# Interface swaps in an antibody Fv modelled against UPF0235 protein DKM22_03425

Target, UPF0235 protein DKM22_03425 from Candidatus Melainabacteria: MVNFLKETDKGLIIHLKIIPNSSKCDIVFEETFLKVKVTAQPIENKANKNLIEYLAKRLHRAKTSIQIVKGETSKEKTVFIEGMTSKDFIDQLS

Starting antibody Fv: VH: QVQLVQSGAEVKKPGASVKVSCKASGYTFTEHEMEWVRQAPRQGLEWMGEIEPEDGKARLNQKFKDRVTMTRDTSTSTVYMELSSLRSEDTAVYYCARIVFFTDNNYWGQGTLVTVSS VL: DIVMTQTPLSLSVTPGQPASISCRSSQSENAILLPYLLYWYLHKPGQPPQLLIYEASKRASGVPDRFSGSGSGTDFTLKISRVEAEDVGVYYCMQNLQTPLTFGGGTKVEIK

Predicted complex (target, then binder):
């Protein structure tokens, strides 16, 4: 059971942890959260921007469909992606 | 088993500081944020802020921003909340808590009574 | 900040009778997400808050089935179908949708 993804009528809620300053962008499934590595420096605005850009590209979604709902200044974030299902998310990452 | 064990009760005079500790066990300490919540007598629960154990960054309730410092020690898996310039209104039970998203995995420390009296 | 408004402030209930507690969020932005990040706690003196309900309607492990939660949008309800002596305490809703985390003002439940 993937309990850090929650499907809603309007899209997908994701509980994730951002790891800045990585050698490449990547997504790793952990037991209770999604780990997202980004290459941007650990400066909040840059890392958040890189996170949204990476997710949009990796999941084939518009950047405007991705919202950081909680944790703007935290490595632990709640993100919402409009119109996405859990199945879409898993399929895109496999 | 996840456990959060807090330091013991404290009695302080107005103007002093108090530092409450919360030792975590039963999980990977650096993977989850820790919340601090208090309750003064005859008042509701009030969120004070949260700390990211991995890098020590905190996000504080604006009400307490000037007087609260949150820190951690990864070698002992312990978080700390320090409240300075104590007033009688700061008499309260202080809790650390770990709230995990989308599950009932909600863990609270036993609480630390801080009494501020002259 | 999201203000969570609870009503009533207190209830005095005959044992075995139902109780109902309302919680309303001040903010409608992202309200579609709130049911997934809404919690109910019972707080008894001398004990830490006890989680009763998560995701607005899901009972936490070990919580009796006389407790139920419901709601959507900005309006949520906790019901106790038959109040028992051990249910005495102060009930709080809490939102984890955005920082600062905020609790309702609390509803004190007492036995007549």

The target site comprised strands bearing Lys6, Ile13, His15, Lys17, Val69, Lys70, Glu76 and Phe80, together with adjoining loops, including Thr73 to Lys75. Antibody residues are labelled heavy or light and numbered sequentially along each chain. All structures were predicted, and every binding outcome was computed from them rather than measured. Each candidate was compared with the working design, the best sequence up to that point.

## CDR-H3 and CDR-L1

Heavy p.Phe102Asn ranked lower than the starting design. The swap replaced an aromatic ring in CDR-H3 with a small polar amide, but neither antibody could be placed reliably on the target, so no contact explained the loss.

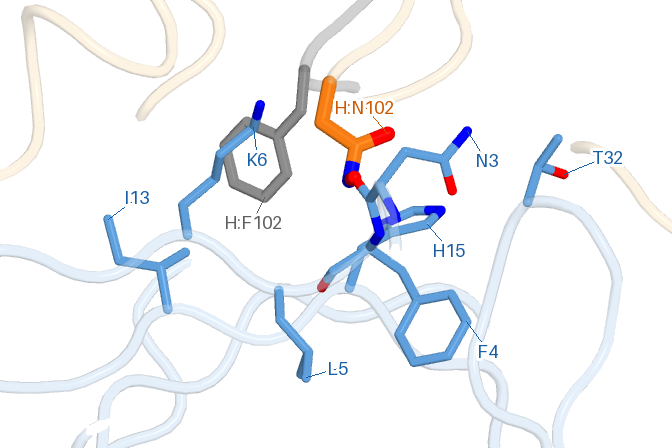
Heavy p.Phe102Asn is shown near target Asn3, Phe4, Ile13 and His15, with the old side chain gray, the new one orange and target residues blue. Only one of the repeated predictions is pictured each time, with dashes for its possible hydrogen bonds; the discussion ignores those that don't recur across predictions.

Light p.Tyr36Phe was computed to be unfavorable. It removed only a hydroxyl from CDR-L1, and with the binding geometry still uncertain, the role of that group remained unclear.

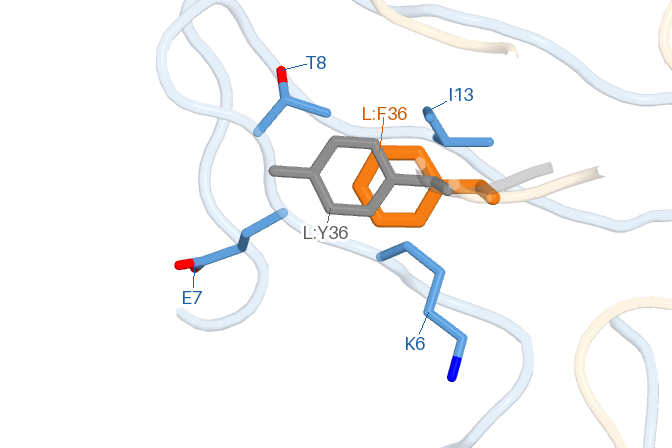
Light p.Tyr36Phe is shown with target Lys6, Glu7, Thr8 and Ile13.

Light p.Ile32His gave a large predicted gain and was carried forward. The complex now adopted a well-defined arrangement, with light His32 resting against target Lys10 and Phe80. A flat, polar ring may have suited this mixed charged and aromatic patch better than a branched hydrocarbon, although there were no reliable isoleucine contacts for comparison.

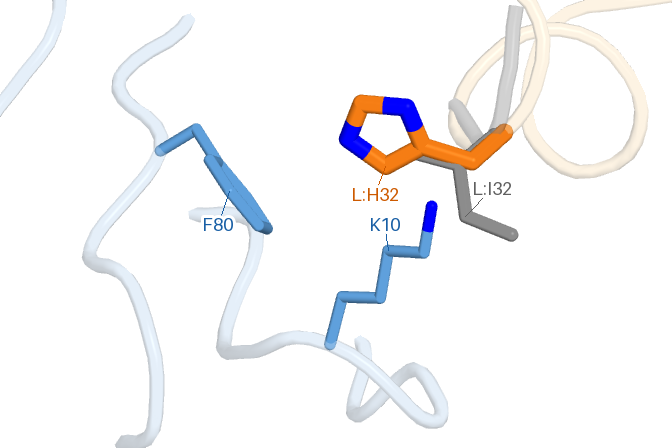
Light p.Ile32His is shown with target Lys10 and Phe80.

Light p.Tyr36Glu ranked far lower than the new working design. The tyrosine had lain against target Lys6, Thr8 and Ile13, whereas the glutamate candidate had no dependable placement. Losing the ring and bringing a charge toward target Ile13 probably outweighed any attraction to the lysine.

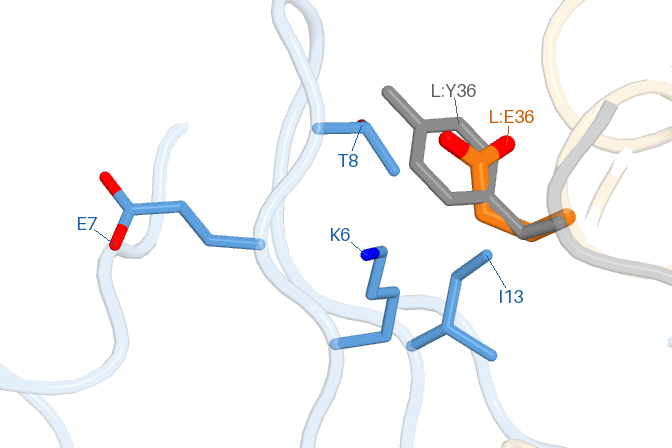
Light p.Tyr36Glu is shown with target Lys6, Glu7, Thr8 and Ile13.

## The surroundings of target Lys75 and Val69

Heavy p.His32Gln + heavy p.Asp55Gln was predicted to weaken binding. Heavy residue 32 only grazed the target in either form, but heavy Gln55 gave up the aspartate's salt bridge to target Lys75. Heavy Arg59 also lost its hydrogen bond and packing with target Ser74. The missing charge pair was a plausible cause, though the swaps were not tested separately.

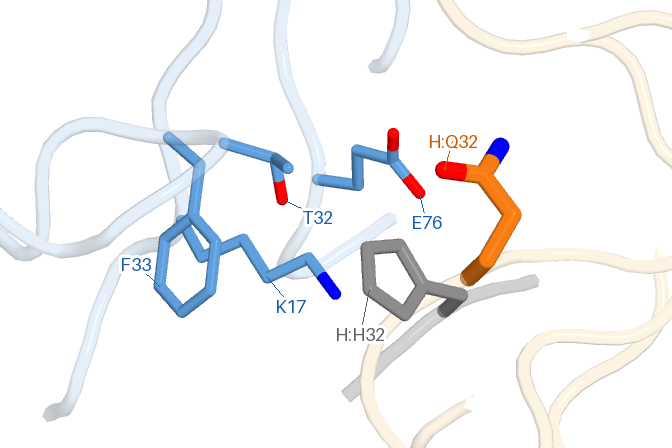
Heavy p.His32Gln is shown with target Lys17, Thr32, Phe33 and Glu76.

Light p.Thr99Arg produced a large predicted loss. The CDR-L3 threonine had just brushed target Lys70, and with arginine the complex could no longer be modelled with confidence. A long, positive side chain may have been crowded there or repelled by the lysine.

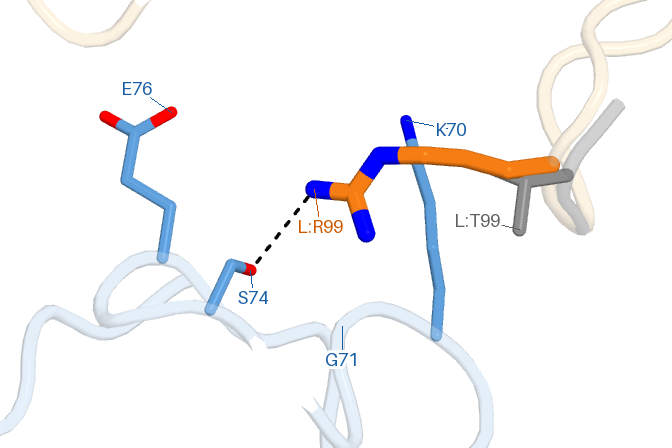
Light p.Thr99Arg is shown with target Lys70, Gly71, Ser74 and Glu76.

Heavy p.Lys57Trp was computed to be strongly unfavorable. The CDR-H2 lysine had made no consistent contact, while tryptophan settled against target Thr73, Ser74 and Lys75. However, heavy Glu54 lost its salt bridge to target Lys75, and heavy Arg59 lost its packing against target Thr73. The bulky ring appeared to gain its contacts at its neighbors' expense.

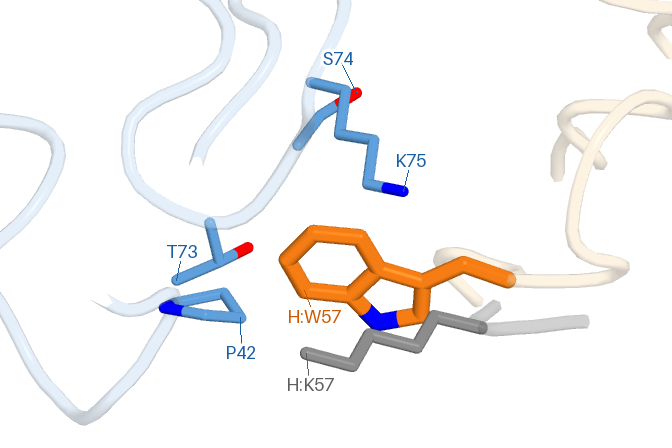
Heavy p.Lys57Trp is shown with target Pro42, Thr73, Ser74 and Lys75.

Light p.Asn30Ile left the ranking essentially unchanged and was not kept. Both side chains made only marginal contact with target Gln67 and Val69, suggesting that little of the added hydrophobic surface was buried. A new hydrogen bond from light Gln98 to the backbone of target Val69 brought no evident benefit.

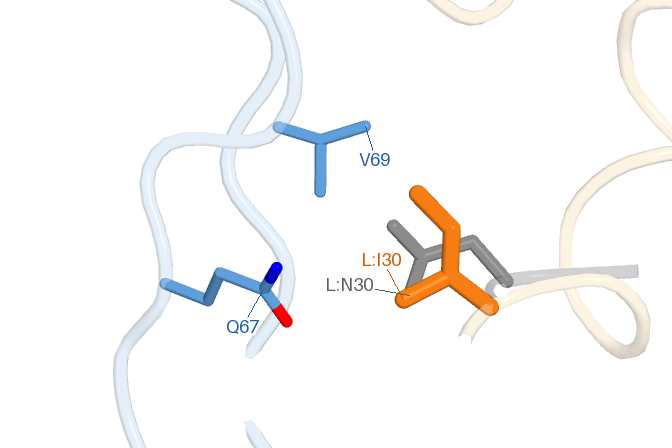
Light p.Asn30Ile is shown with target Gln67 and Val69.

## CDR-H1, CDR-H2 and the patch around target Ile13

Heavy p.Glu33Asn + heavy p.Glu54Asp ranked far higher, and both swaps entered the working design. Heavy Asn33 preserved the hydrogen bond to target Ser74, the bond from its own backbone to target Glu76 and the packing on that residue, while removing a negative charge beside it. Heavy Asp54 formed salt bridges with target Lys17 and Lys75, where glutamate had engaged only Lys75. Heavy Glu52 also gained a hydrogen bond to target Ser74 and a salt bridge to target Lys75. Reduced repulsion and better charge pairing were both plausible contributors, but their shares could not be separated.

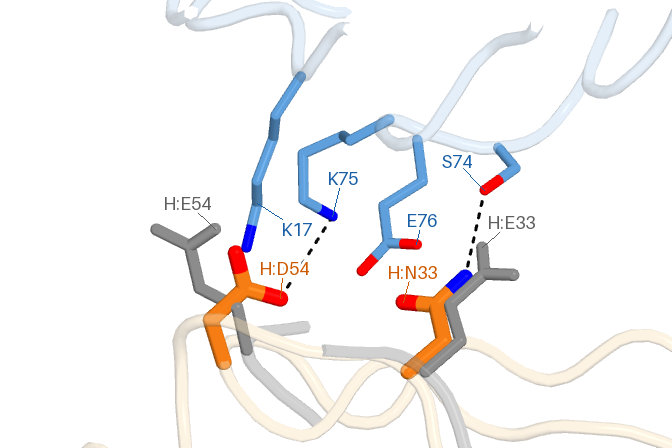
Heavy p.Glu33Asn + heavy p.Glu54Asp is shown with target Lys17, Ser74, Lys75 and Glu76.

Heavy p.Asp54Tyr + light p.Leu33Phe resulted in a predicted loss. The tyrosine leaned on target Lys75 but could form neither salt bridge, and the backbone of heavy Thr30 lost its hydrogen bond to target Lys17. Light Phe33 met the same target residues as leucine: Ile13, Val69 and Phe80. CDR-H3 also shifted, exchanging contacts at target Asn3 and Leu5 for new ones at His15 and Lys70. Lost charge pairing offered the simplest explanation, although a cost from the larger light-chain residue was not excluded.

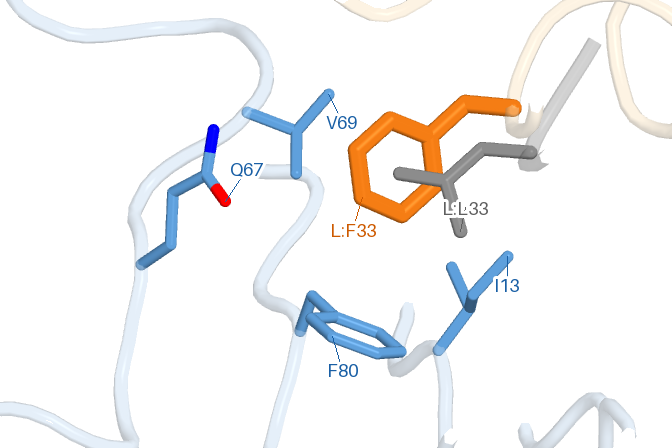
Light p.Leu33Phe is shown with target Ile13, Gln67, Val69 and Phe80.

Light p.Leu33Asn + light p.Asn96Ser was predicted to weaken binding greatly. Light Asn33 scarcely reached target Ile13, Val69 and Phe80, which leucine had covered, and heavy Phe102 lost contact with target Asn3 and Leu5. Light Ser96 turned a glancing contact with target Lys70 into a hydrogen bond from its own backbone. The loss probably reflected a polar amide facing a hydrophobic patch, though neither swap was isolated.

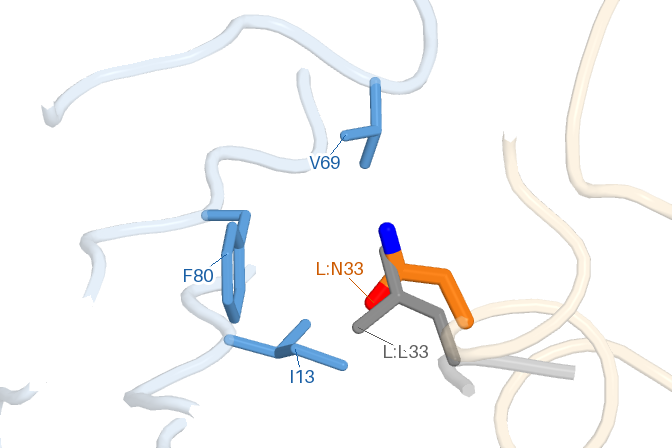
Light p.Leu33Asn is shown with target Ile13, Val69 and Phe80.

## CDR-L3 at target Val69 and Lys70

Light p.Leu97His + light p.Thr99Ile ranked far lower. Light Leu97 had packed against target Val69, whereas histidine only skimmed Val69 and Lys70. Light residue 99 stayed in marginal contact with target Lys70. CDR-H3 gained packing at target Lys70 and His15 and lost it at Leu5. Poorer cover of the valine likely contributed, but the isoleucine may have carried its own cost.

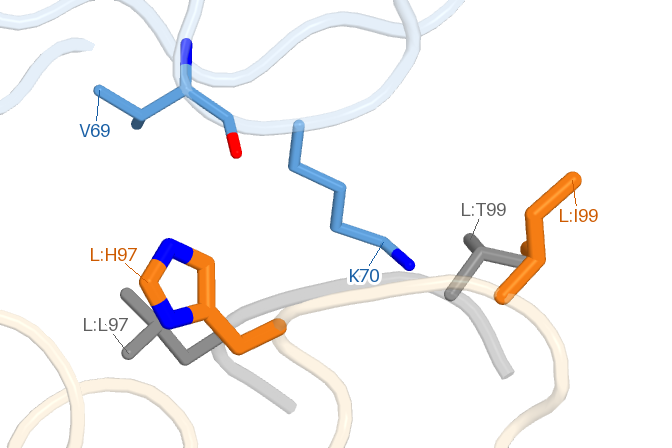
Light p.Leu97His + light p.Thr99Ile is shown with target Val69 and Lys70.

Light p.Leu97Asp was computed to be unfavorable. Aspartate likewise traded packing on target Val69 for faint contact with Val69 and Lys70, and a hydrogen bond gained between light Gln98 and the target Val69 backbone did not compensate. This single swap supported the inference that the valine favored a nonpolar partner.

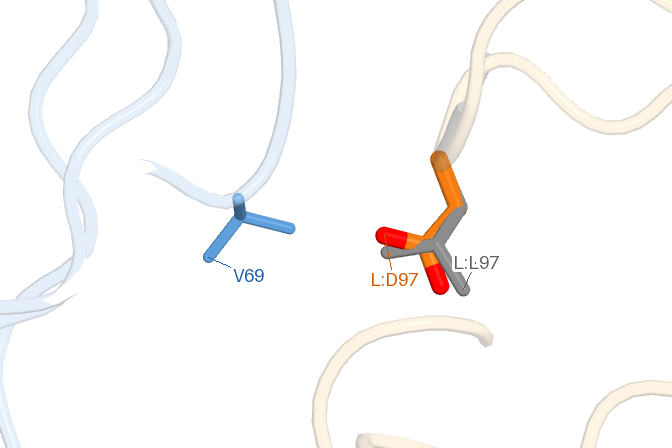
Light p.Leu97Asp is shown with target Val69.

Light p.Gln98Val ranked level with the working design and was not adopted. Glutamine had grazed target Lys70, and valine grazed both Val69 and Lys70, consistent with a peripheral side chain that contributed little.

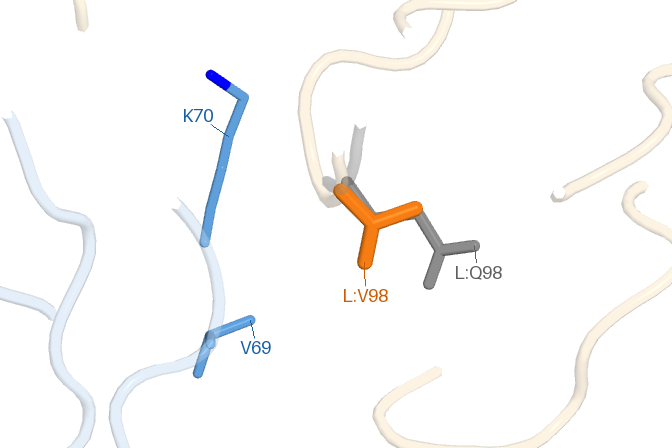
Light p.Gln98Val is shown with target Val69 and Lys70.

## The heavy-chain loops at target His15 and Thr73 to Glu76

Heavy p.Phe101Pro was predicted to strengthen binding and was carried forward. Proline maintained the packing against target His15, while neighboring heavy Phe102 gained contact with that histidine and lost it with target Leu5. Proline restricts backbone motion and may have held CDR-H3 in a suitable shape, but the contacts alone did not establish this.

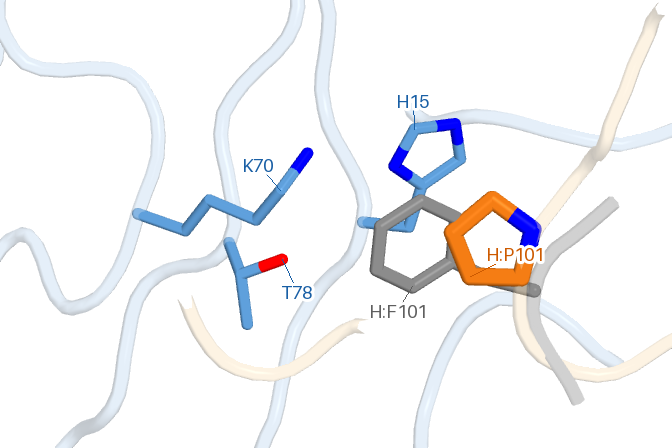
Heavy p.Phe101Pro is shown with target His15, Lys70 and Thr78.

Heavy p.Lys57Glu was computed to be roughly neutral, and lysine was retained. In this working design the lysine formed a hydrogen bond to the backbone of target Thr73, whereas glutamate made no lasting contact. Tolerance of the charge reversal suggested that the earlier tryptophan penalty arose from bulk rather than from loss of the lysine.

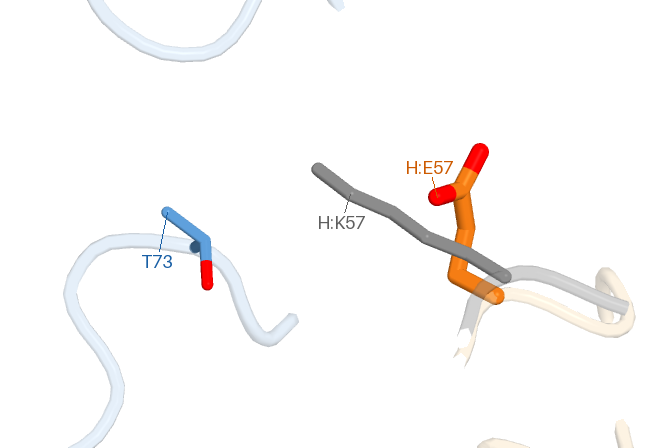
Heavy p.Lys57Glu is shown with target Thr73.

Heavy p.Asn33Ser + light p.Leu37Ser caused a large predicted loss. Heavy Ser33 hydrogen-bonded to target Glu76 through both backbone and side chain, but lost the packing there and the bond to target Ser74. Light Ser37 gave up a slight contact with target Thr78. Heavy Glu52 and Asp54 both lost their salt bridges to target Lys75, which probably outweighed the separation of like charges at heavy Glu31 and target Glu30. The effect could not be assigned to either swap alone.

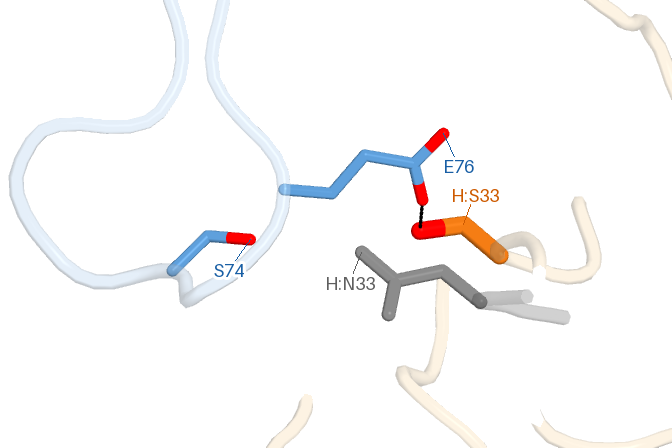
Heavy p.Asn33Ser is shown with target Ser74 and Glu76.

## The whole interface

The best design combined light p.Ile32His + heavy p.Glu33Asn + heavy p.Glu54Asp + heavy p.Phe101Pro. It ranked far higher than the start and had a confidently predicted interface.

Final antibody Fv: VH: QVQLVQSGAEVKKPGASVKVSCKASGYTFTEHNMEWVRQAPRQGLEWMGEIEPDDGKARLNQKFKDRVTMTRDTSTSTVYMELSSLRSEDTAVYYCARIVPFTDNNYWGQGTLVTVSS VL: DIVMTQTPLSLSVTPGQPASISCRSSQSENAHLLPYLLYWYLHKPGQPPQLLIYEASKRASGVPDRFSGSGSGTDFTLKISRVEAEDVGVYYCMQNLQTPLTFGGGTKVEIK

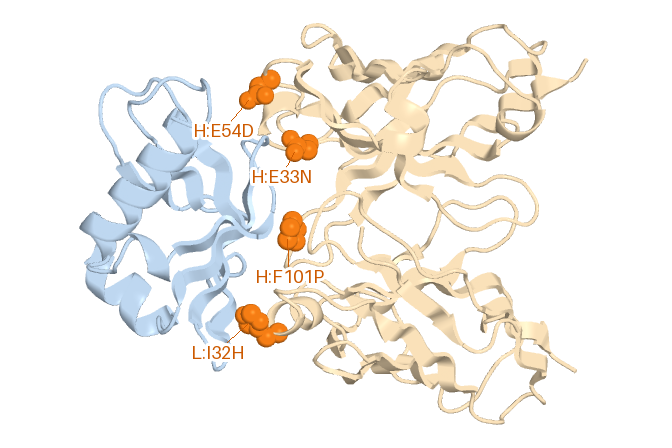
The final complex is shown with the target pale blue, the antibody pale orange and the side chains that differ from the start as orange spheres.

On the heavy chain, the predictions favored acidic residues at 52, 54 and 55 around target Lys75, with heavy Asp54 also reaching target Lys17, and a neutral amide at 33 beside target Ser74 and Glu76. In CDR-H3 they favored heavy Pro101 against target His15, followed by the aromatic heavy Phe102, which lay across target Asn3, Phe4, Lys6, Ile13 and His15.

On the light chain, they favored histidine at 32 against target Lys10, tyrosine at 36 against target Lys6, Thr8 and Ile13, and leucines at 33 and 97 over the hydrophobic patch around target Val69. Light positions 30 and 98 tolerated the swaps tried, as did heavy 57 when given glutamate.

The predictions argued against an acid beside target Glu76, removal of the acids facing target Lys75 and polar replacements for the two packing leucines, although much of that evidence came from paired swaps. Single swaps further disfavored glutamate at light 36, arginine at light 99 and a bulky ring at heavy 57.